The starting design is a nanobody modelled against a mostly helical surface of the flagellar protein FlgN from Entomospira. All structures and binding effects here are computational predictions, not experimental measurements.

Target: MQTIDTIIALKATIERELSLIKEFNAGYDALRMAVQGKKWPVLQNILKESTRLAQDVSQVEEKRDELCQELYSAYNLPSERSFFELVAFFPEDMRERMKSAYLQLRAEVYKMKCRLKSLEAYSRVRMQLVDEVINKNHVVQQNQSSAYKRTGKRALQDPDSFLFDSIK

Starting nanobody: EVQLVESGGGLVQPGGSLRLSCAASGYPPPLWRMGWYRQAPGKGREFVAAISLAGNTEYADSVKGRFTISRDNSKNTVYLQMNSLRAEDTAVYYCAASLGLYTDFDYWGQGTQVTVSS

Predicted structure:
Amino acid sequence: MQTIDTIIALKATIERELSLIKEFNAGYDALRMAVQGKKWPVLQNILKESTRLAQDVSQVEEKRDELCQELYSAYNLPSERSFFELVAFFPEDMRERMKSAYLQLRAEVYKMKCRLKSLEAYSRVRMQLVDEVINKNHVVQQNQSSAYKRTGKRALQDPDSFLFDSIK
Amino acid sequence: EVQLVESGGGLVQPGGSLRLSCAASGYPPPLWRMGWYRQAPGKGREFVAAISLAGNTEYADSVKGRFTISRDNSKNTVYLQMNSLRAEDTAVYYCAASLGLYTDFDYWGQGTQVTVSS
Repeated sequence: MQTIDTIIALKATIERELSLIKEFNAGYDALRMAVQGKKWPVLQNILKESTRLAQDVSQVEEKRDELCQELYSAYNLPSERSFFELVAFFPEDMRERMKSAYLQLRAEVYKMKCRLKSLEAYSRVRMQLVDEVINKNHVVQQNQSSAYKRTGKRALQDPDSFLFDSIK
Repeated sequence: EVQLVESGGGLVQPGGSLRLSCAASGYPPPLWRMGWYRQAPGKGREFVAAISLAGNTEYADSVKGRFTISRDNSKNTVYLQMNSLRAEDTAVYYCAASLGLYTDFDYWGQGTQVTVSS
């Protein structure tokens, strides 16, 4: 097996993951605007698409972790070593491009993590508002506006449950 | 509800350039994906180019290097810069849009004619 082929595949995987996370982060910016403008149908659509994106990111992260494990093993390095320590074993002409790709990914992952925590908090507030309307007025149900029947799915799972915390 | 209106079509000589525009209304910005398809006489509708919310682009092989897609997310507007036009680029060009990255193009414009003729 050629470690150079694995390094090439790793860079391609990082770039694919970066592309998906950028879509998520762009969607979050649109989400914020929809919340501020109270554009609830836009909000529901963006939440749906963002969930699918997060699932795809999780799958690509699994592939990235697999490729990294292959390289740590190939260079006989403990998996506790940092990604930069691993890259020091790569061919010299590949090191800077790999480091640049990883740093870009790390920055976008950090943005995504912050956005996921904000999204979780927002979803919780929406569920609380729905609960207040439903619980407050069994009499009002006869005349109630249906504006808040269901505002989204259950609160997002812990954002870290589908993202690796392993960007070292 | 989403309405797409194309503009910028016309008659041009081989080697010439045109810039198509498509404005979306009836849905608050942004639409997640916007793109262009074309249909020549007697042929099926053919993918030309698409662009996502984050700016990721796709092109049909037949137009790579000659056409450039771009968008203004604040206006839900997509553009197609067509350079080095050839006779085979003659078609009705349709704007398309999708509400999500993973959903099919469900919204279509009425089309604008591009004719490349000497």

Residues are numbered sequentially along each chain, not by an antibody scheme. In CDR1, Tyr27, Pro28 and Pro30 rest against the target's Lys39, Val42 and Ala30, while Trp32 lies against its Gly27, Glu49 and Leu53. Trp32 hydrogen-bonds to target Glu23, as do Ser52, Asn56 and the Ala54 backbone in CDR2. From CDR3, Leu99, Leu101 and Tyr102 reach the target stretch from Asn45 to Asp56.

Trial 1. Does W32D/L101N improve complementarity with the target?

Result: No, predicted binding is far worse than for the starting design. No reliable pose emerges. Trp32 offered a broad ring and a hydrogen bond to target Glu23, which Leu101 also touched. Aspartate near the target's Glu23 and Glu49 probably suffers repulsion, though the two substitutions cannot be separated.

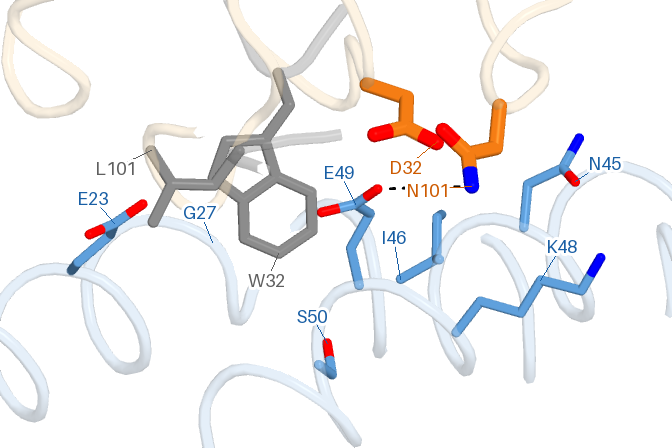
W32D/L101N near target Glu23, Gly27 and Glu49, with old side chains gray, new ones orange and target residues blue. The close-ups each come from a single predicted structure, whose polar contacts are dashed; the text counts only contacts that most of the models share.

Trial 2. What does P30L/A54V do to the interaction?

Result: It loosens the modelled interaction. In CDR1, Leu30 keeps target Ala30 and adds Ile46, while Tyr27 gains target Lys39. In CDR2, Val54 still touches target Lys22 and Glu23 but loses the backbone hydrogen bond to Glu23. That loss may outweigh the added contacts.

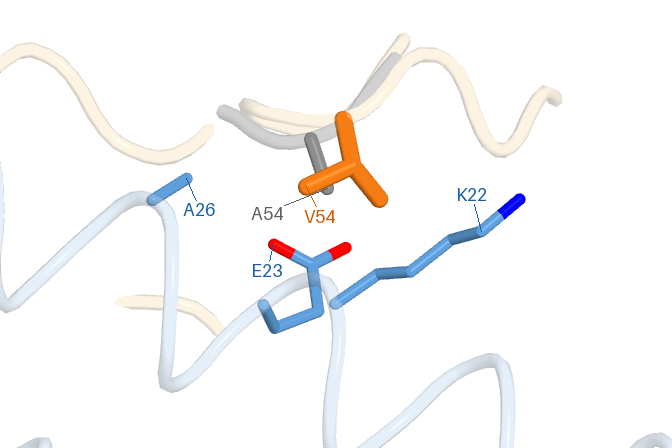
A54V beside target Lys22, Glu23 and Ala26.

Trial 3. Is there any binding benefit from P30V?

Result: No predicted benefit, and no harm. Valine trades proline's contact with target Ala30 for one with Ile46, and Tyr27 gains target Lys39. The nonpolar exchange seems about even, and the starting design remains the running best.

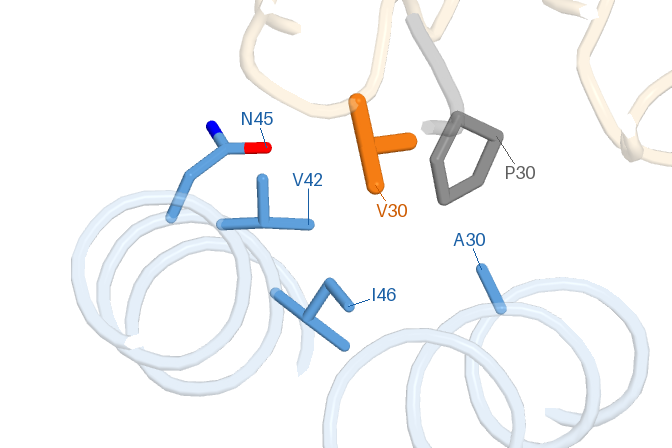
P30V near target Ala30, Val42 and Ile46, with the old binder laid onto the new pose.

Trial 4. Is the L53F variant affinity-enhancing, affinity-reducing or neutral?

Result: Affinity-reducing, by prediction. The binder's Leu53, in CDR2, rests against target Ala26. Phenylalanine also reaches target Ala30, and Trp32 gains a hydrogen bond to target Asn45, but Pro30 loses its contact with Ala30. The larger ring may displace its neighbor.

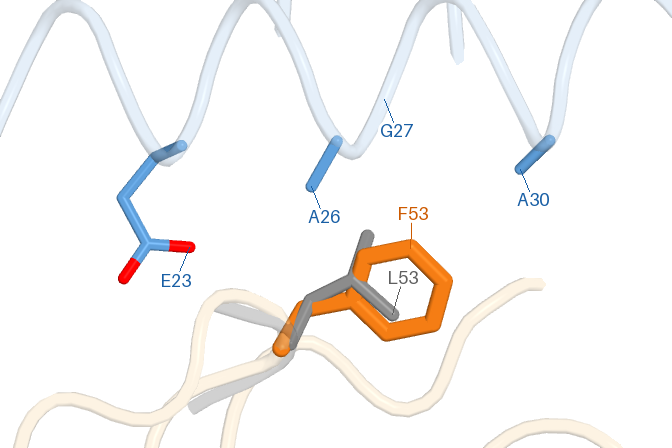
L53F beside target Ala26, Gly27 and Ala30.

Trial 5. Does A54N improve the fit to the target?

Result: No, computed binding worsens greatly. The variant has no dependable pose. Alanine sat against target Lys22 and Glu23, with its backbone bonded to Glu23. Together with that bond's loss in the valine variant, this suggests little room for a larger side chain.

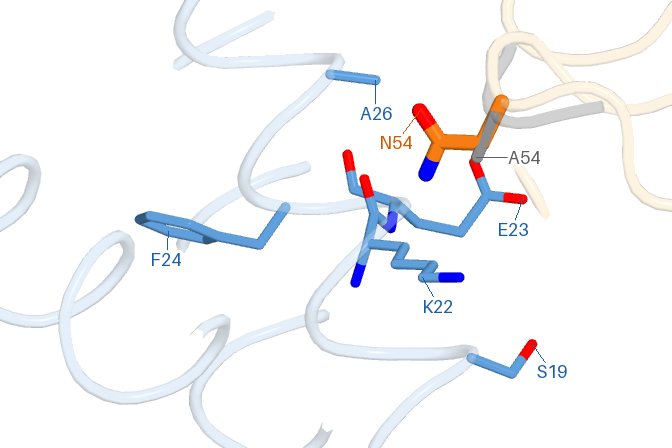
A54N near target Lys22, Glu23 and Ala26, with the variant laid onto the earlier design's pose.

Trial 6. How does L53N affect the interaction?

Result: It is predicted to loosen it severely. The binder can no longer be placed with confidence. Leucine covered the methyl group of target Ala26, a nonpolar spot that a shorter, polar amide probably suits poorly.

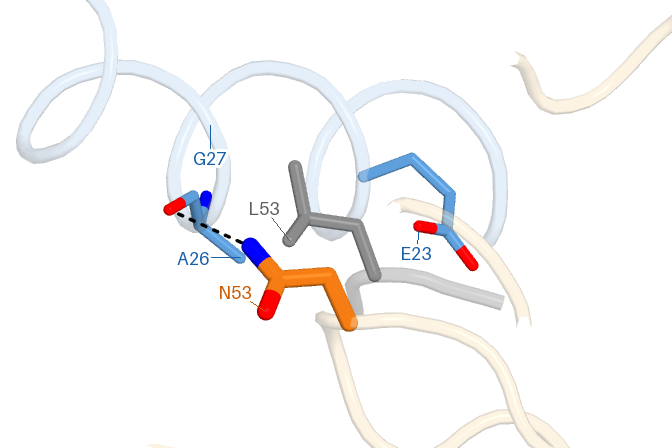
L53N beside target Glu23, Ala26 and Gly27.

Trial 7. Does Y102D bring any binding benefit?

Result: None; it is a large predicted liability. The CDR3 tyrosine lay against target Arg52, Leu53 and Asp56 and hydrogen-bonded to Asp56. Aspartate replaces all this with a salt bridge to Arg52, and Leu101 loses its backbone bond to target Glu49. A charge pair apparently cannot replace the ring, especially with acidic residues nearby.

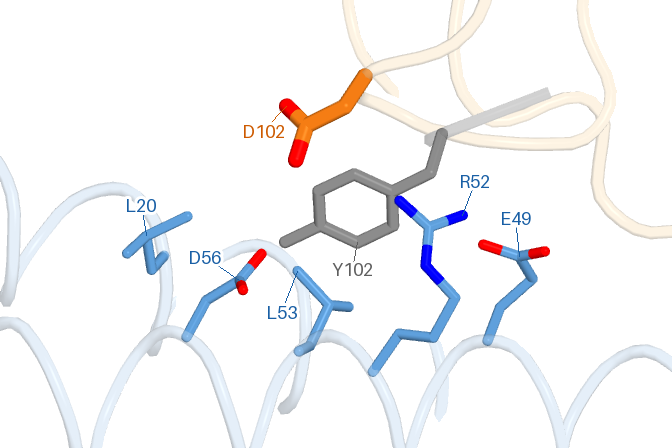
Y102D among target Glu49, Arg52, Leu53 and Asp56.

Trial 8. How would you classify Y27F/L101M for affinity?

Result: Neutral in the prediction. Without tyrosine's hydroxyl, Phe27 has no lasting contact with target Val42. Met101 keeps leucine's contact with target Glu23 and its backbone bond to Glu49. The Val42 contact therefore appears dispensable here.

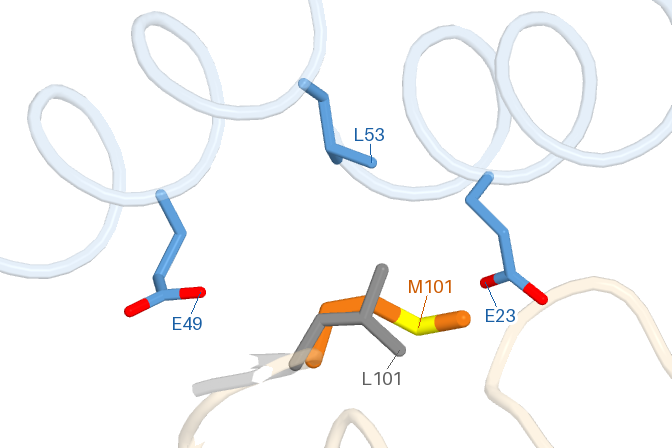
L101M beside target Glu23, Glu49 and Leu53.

Trial 9. Does Y27A/Y102W make the interface more complementary?

Result: No, modelled binding worsens. Ala27 loses target Val42. Trp102 keeps only target Leu53, giving up Arg52 and the hydrogen bond to Asp56, although Trp32 gains a bond to target Asn45. The missing tyrosine hydroxyl at position 102 is a plausible cause, but either substitution could contribute.

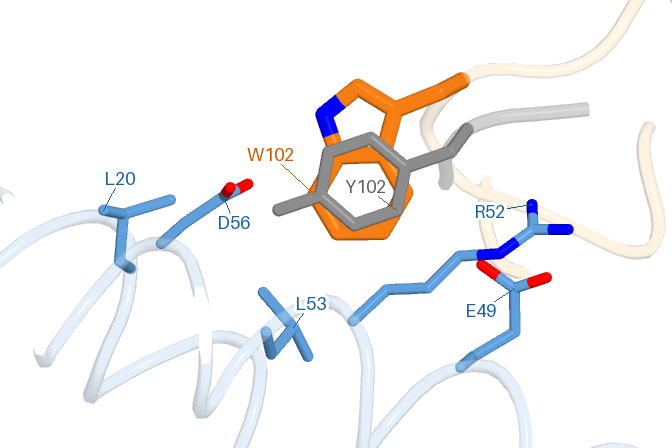
Y102W among target Arg52, Leu53 and Asp56.

Trial 10. What does L53R/G100R do to the interaction?

Result: It weakens it in the model. Arg53 keeps target Ala26 and hydrogen-bonds to its backbone. In CDR3, Arg100 lies against target Glu49, which glycine only grazed, but forms no salt bridge. Trp32 gains a bond to target Asn45, while Leu101 loses its backbone bond to Glu49. Replacing flexible glycine may strain the loop.

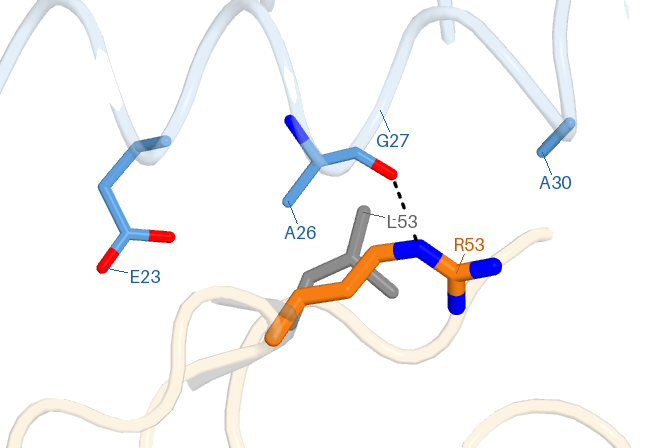
L53R near target Glu23, Ala26 and Ala30.

Trial 11. Is there any binding benefit from L31F/W32F?

Result: None; the pair is a predicted liability. Position 31 makes no persistent target contact before or after. Phe32 keeps target Gly27 and Glu49 but loses Leu53 and, lacking tryptophan's ring NH, the bond to Glu23. Those losses probably outweigh new contacts from Tyr27 to target Lys39 and Leu99 to target Asn45.

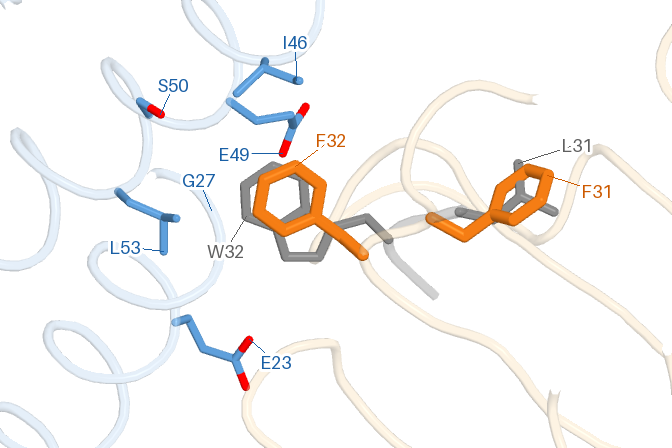
L31F/W32F near target Glu23, Gly27, Glu49 and Leu53.

Trial 12. Is Y27F/L101A affinity-enhancing, affinity-reducing or neutral?

Result: Neutral, as computed. Phe27 just brushes target Val42, and Tyr102 gains a hydrogen bond to target Ser19. Even small Ala101 keeps the contact with target Glu23 and the backbone bond to Glu49, suggesting that side-chain length matters little there.

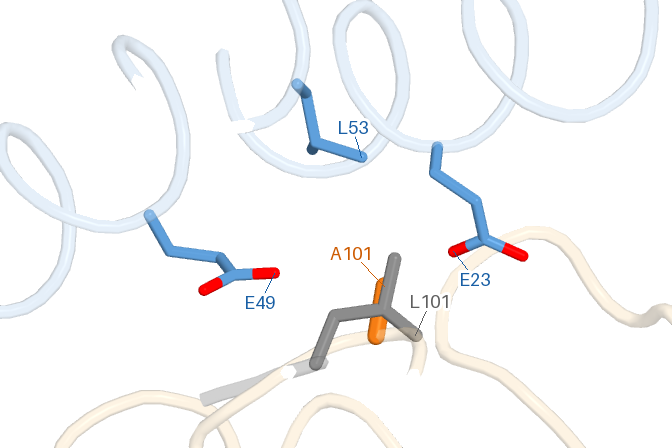
L101A beside target Glu23, Glu49 and Leu53.

Trial 13. Does Y27W/L53I improve complementarity?

Result: No, predicted binding worsens. Trp27 keeps target Val42 and adds Pro41, while Ile53 still touches target Ala26. These contacts do not explain the decline, and neither substitution is tested alone.

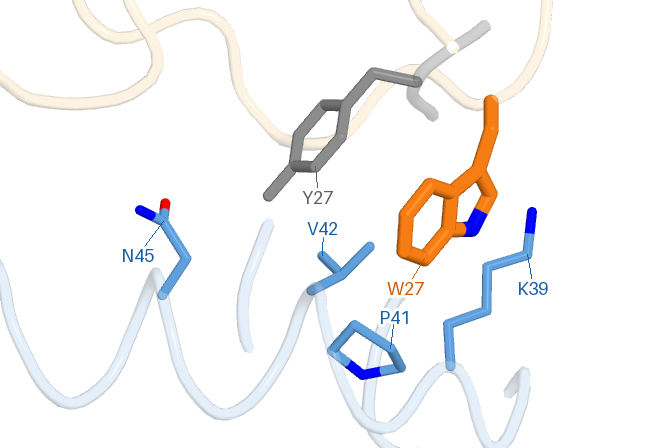
Y27W beside target Lys39, Pro41 and Val42.

Trial 14. How does Y27A/W32E affect the interaction?

Result: It loosens the modelled interaction drastically. No credible pose is found. The pair removes the ring beside target Val42 and puts an acid where Trp32 met target Glu23 and Glu49. As with aspartate, charge repulsion and lost ring surface are likely contributors.

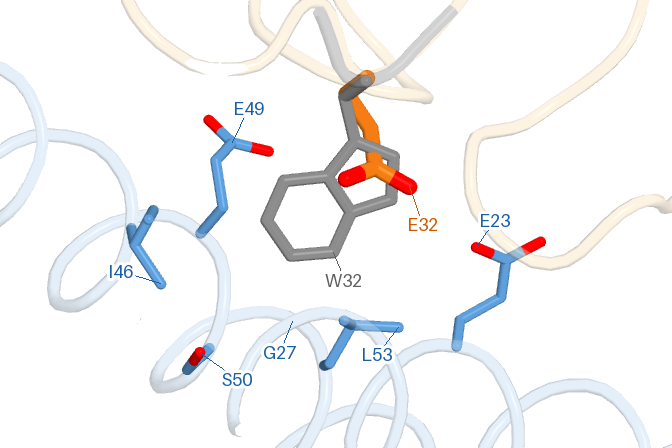
W32E near target Glu23, Gly27 and Glu49, with the variant laid onto the earlier design's pose.

Trial 15. Does L53R/Y102H offer any binding benefit?

Result: None; it is expected to hurt binding. Arg53 hydrogen-bonds to the backbone of target Ala26 but lacks leucine's close nonpolar contact. His102 only skims target Asp56, losing tyrosine's hydrogen bond and its contacts with target Arg52 and Leu53. The smaller ring may simply fall short.

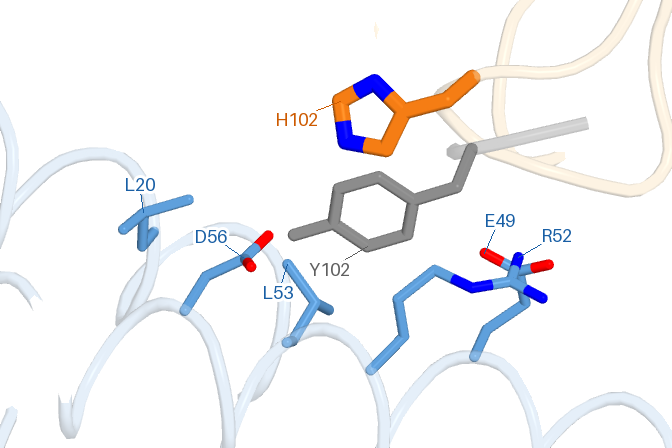
Y102H among target Arg52, Leu53 and Asp56.

Trial 16. How would you classify N56Q for affinity?

Result: Affinity-enhancing in the prediction. Like asparagine, this CDR2 glutamine hydrogen-bonds to target Ser19 and Glu23, but it also rests against Ser19 and bonds to its backbone. The extra methylene seems to give the same amide better reach. N56Q is carried forward in the new running best.

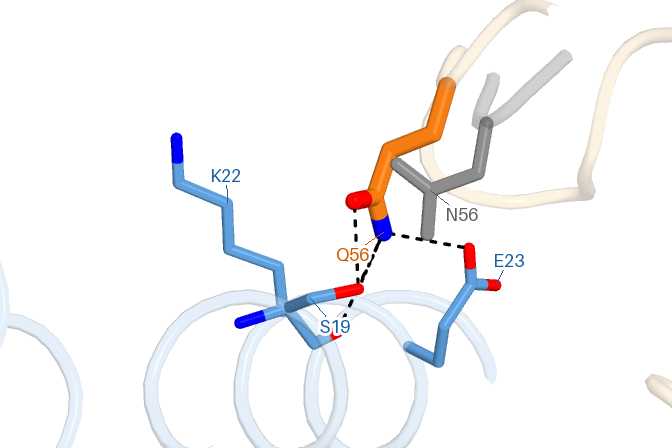
N56Q beside target Ser19, Lys22 and Glu23.

Trial 17. Does P30V/L31F improve the fit of the N56Q design?

Result: Yes, predicted binding improves. In the running best, Pro30 touches target Ala30 and Ile46; valine keeps both and adds Val42, a nonpolar patch suited to its branched side chain. Phe31, like leucine, makes no sustained target contact. P30V alone was neutral in the starting design, so the gain may depend on Phe31 or Gln56. Both substitutions are carried forward.

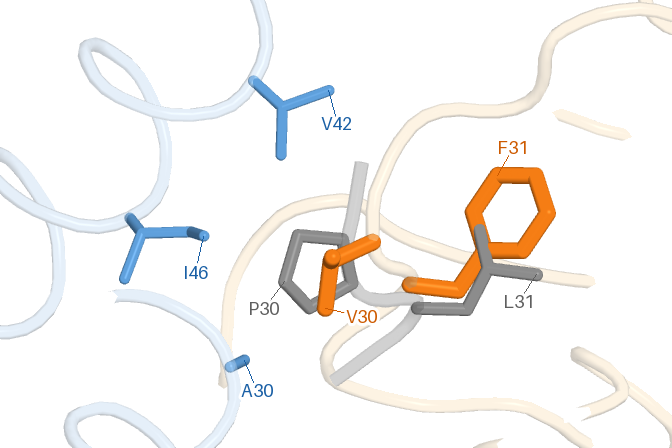
P30V/L31F near target Ala30, Val42 and Ile46.

Trial 18. What does P29I do to the interaction of this running best?

Result: It greatly loosens the predicted interaction. Pro29 only grazed target Val42, and isoleucine makes no lasting contact. Yet Trp32 loses target Gly27 and Glu23, including its hydrogen bond, while Phe31 gains target Ala30 and Met33, and Tyr102 gains target Glu49. Proline's rigid ring probably holds CDR1 in the shape that positions Trp32.

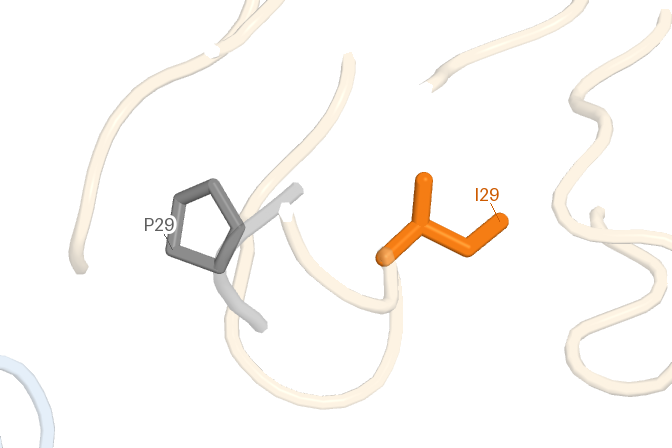
P29I, with the old binder laid onto the new pose and no target residue near enough to draw.

The overall best is the trial 17 design, P30V/L31F/N56Q, with a confidently modelled interface and better predicted binding than the start.

Final nanobody: EVQLVESGGGLVQPGGSLRLSCAASGYPPVFWRMGWYRQAPGKGREFVAAISLAGQTEYADSVKGRFTISRDNSKNTVYLQMNSLRAEDTAVYYCAASLGLYTDFDYWGQGTQVTVSS

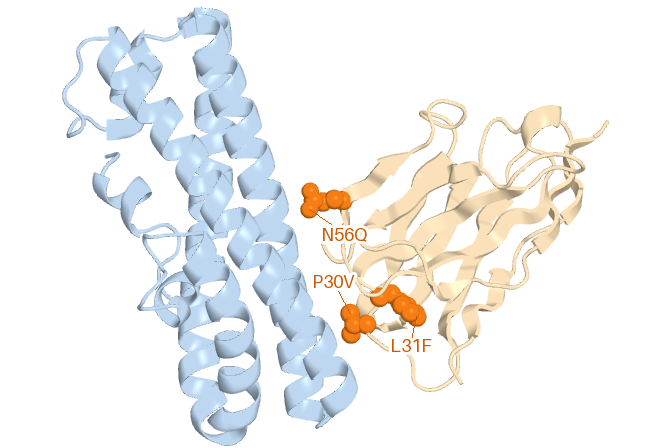
The whole final complex, with the target pale blue, the binder pale orange and side chains that differ from the start as orange spheres.

The predictions favor a binder that surrounds target Glu23 with hydrogen-bond donors: Trp32, Ser52, the backbone of a small Ala54, and Gln56, whose longer amide also engages target Ser19. They favor tryptophan's broad ring at binder position 32, leucine at 53 against target Ala26, and valine at 30, accompanied by Phe31, against the target's Ala30, Val42 and Ile46. Pro29 appears to support that loop. Tyrosine is preferred at 102, although it keeps only target Arg52 in the final model. Phenylalanine at 27 and methionine or alanine at 101 are tolerated in the pairs tried.

The predictions argue against acids at binder positions 32 and 102, larger side chains at 54, polar or aromatic replacements at 53, and loss of the proline at 29. Added contacts tend not to help when they cost the hydrogen bonds to target Glu23.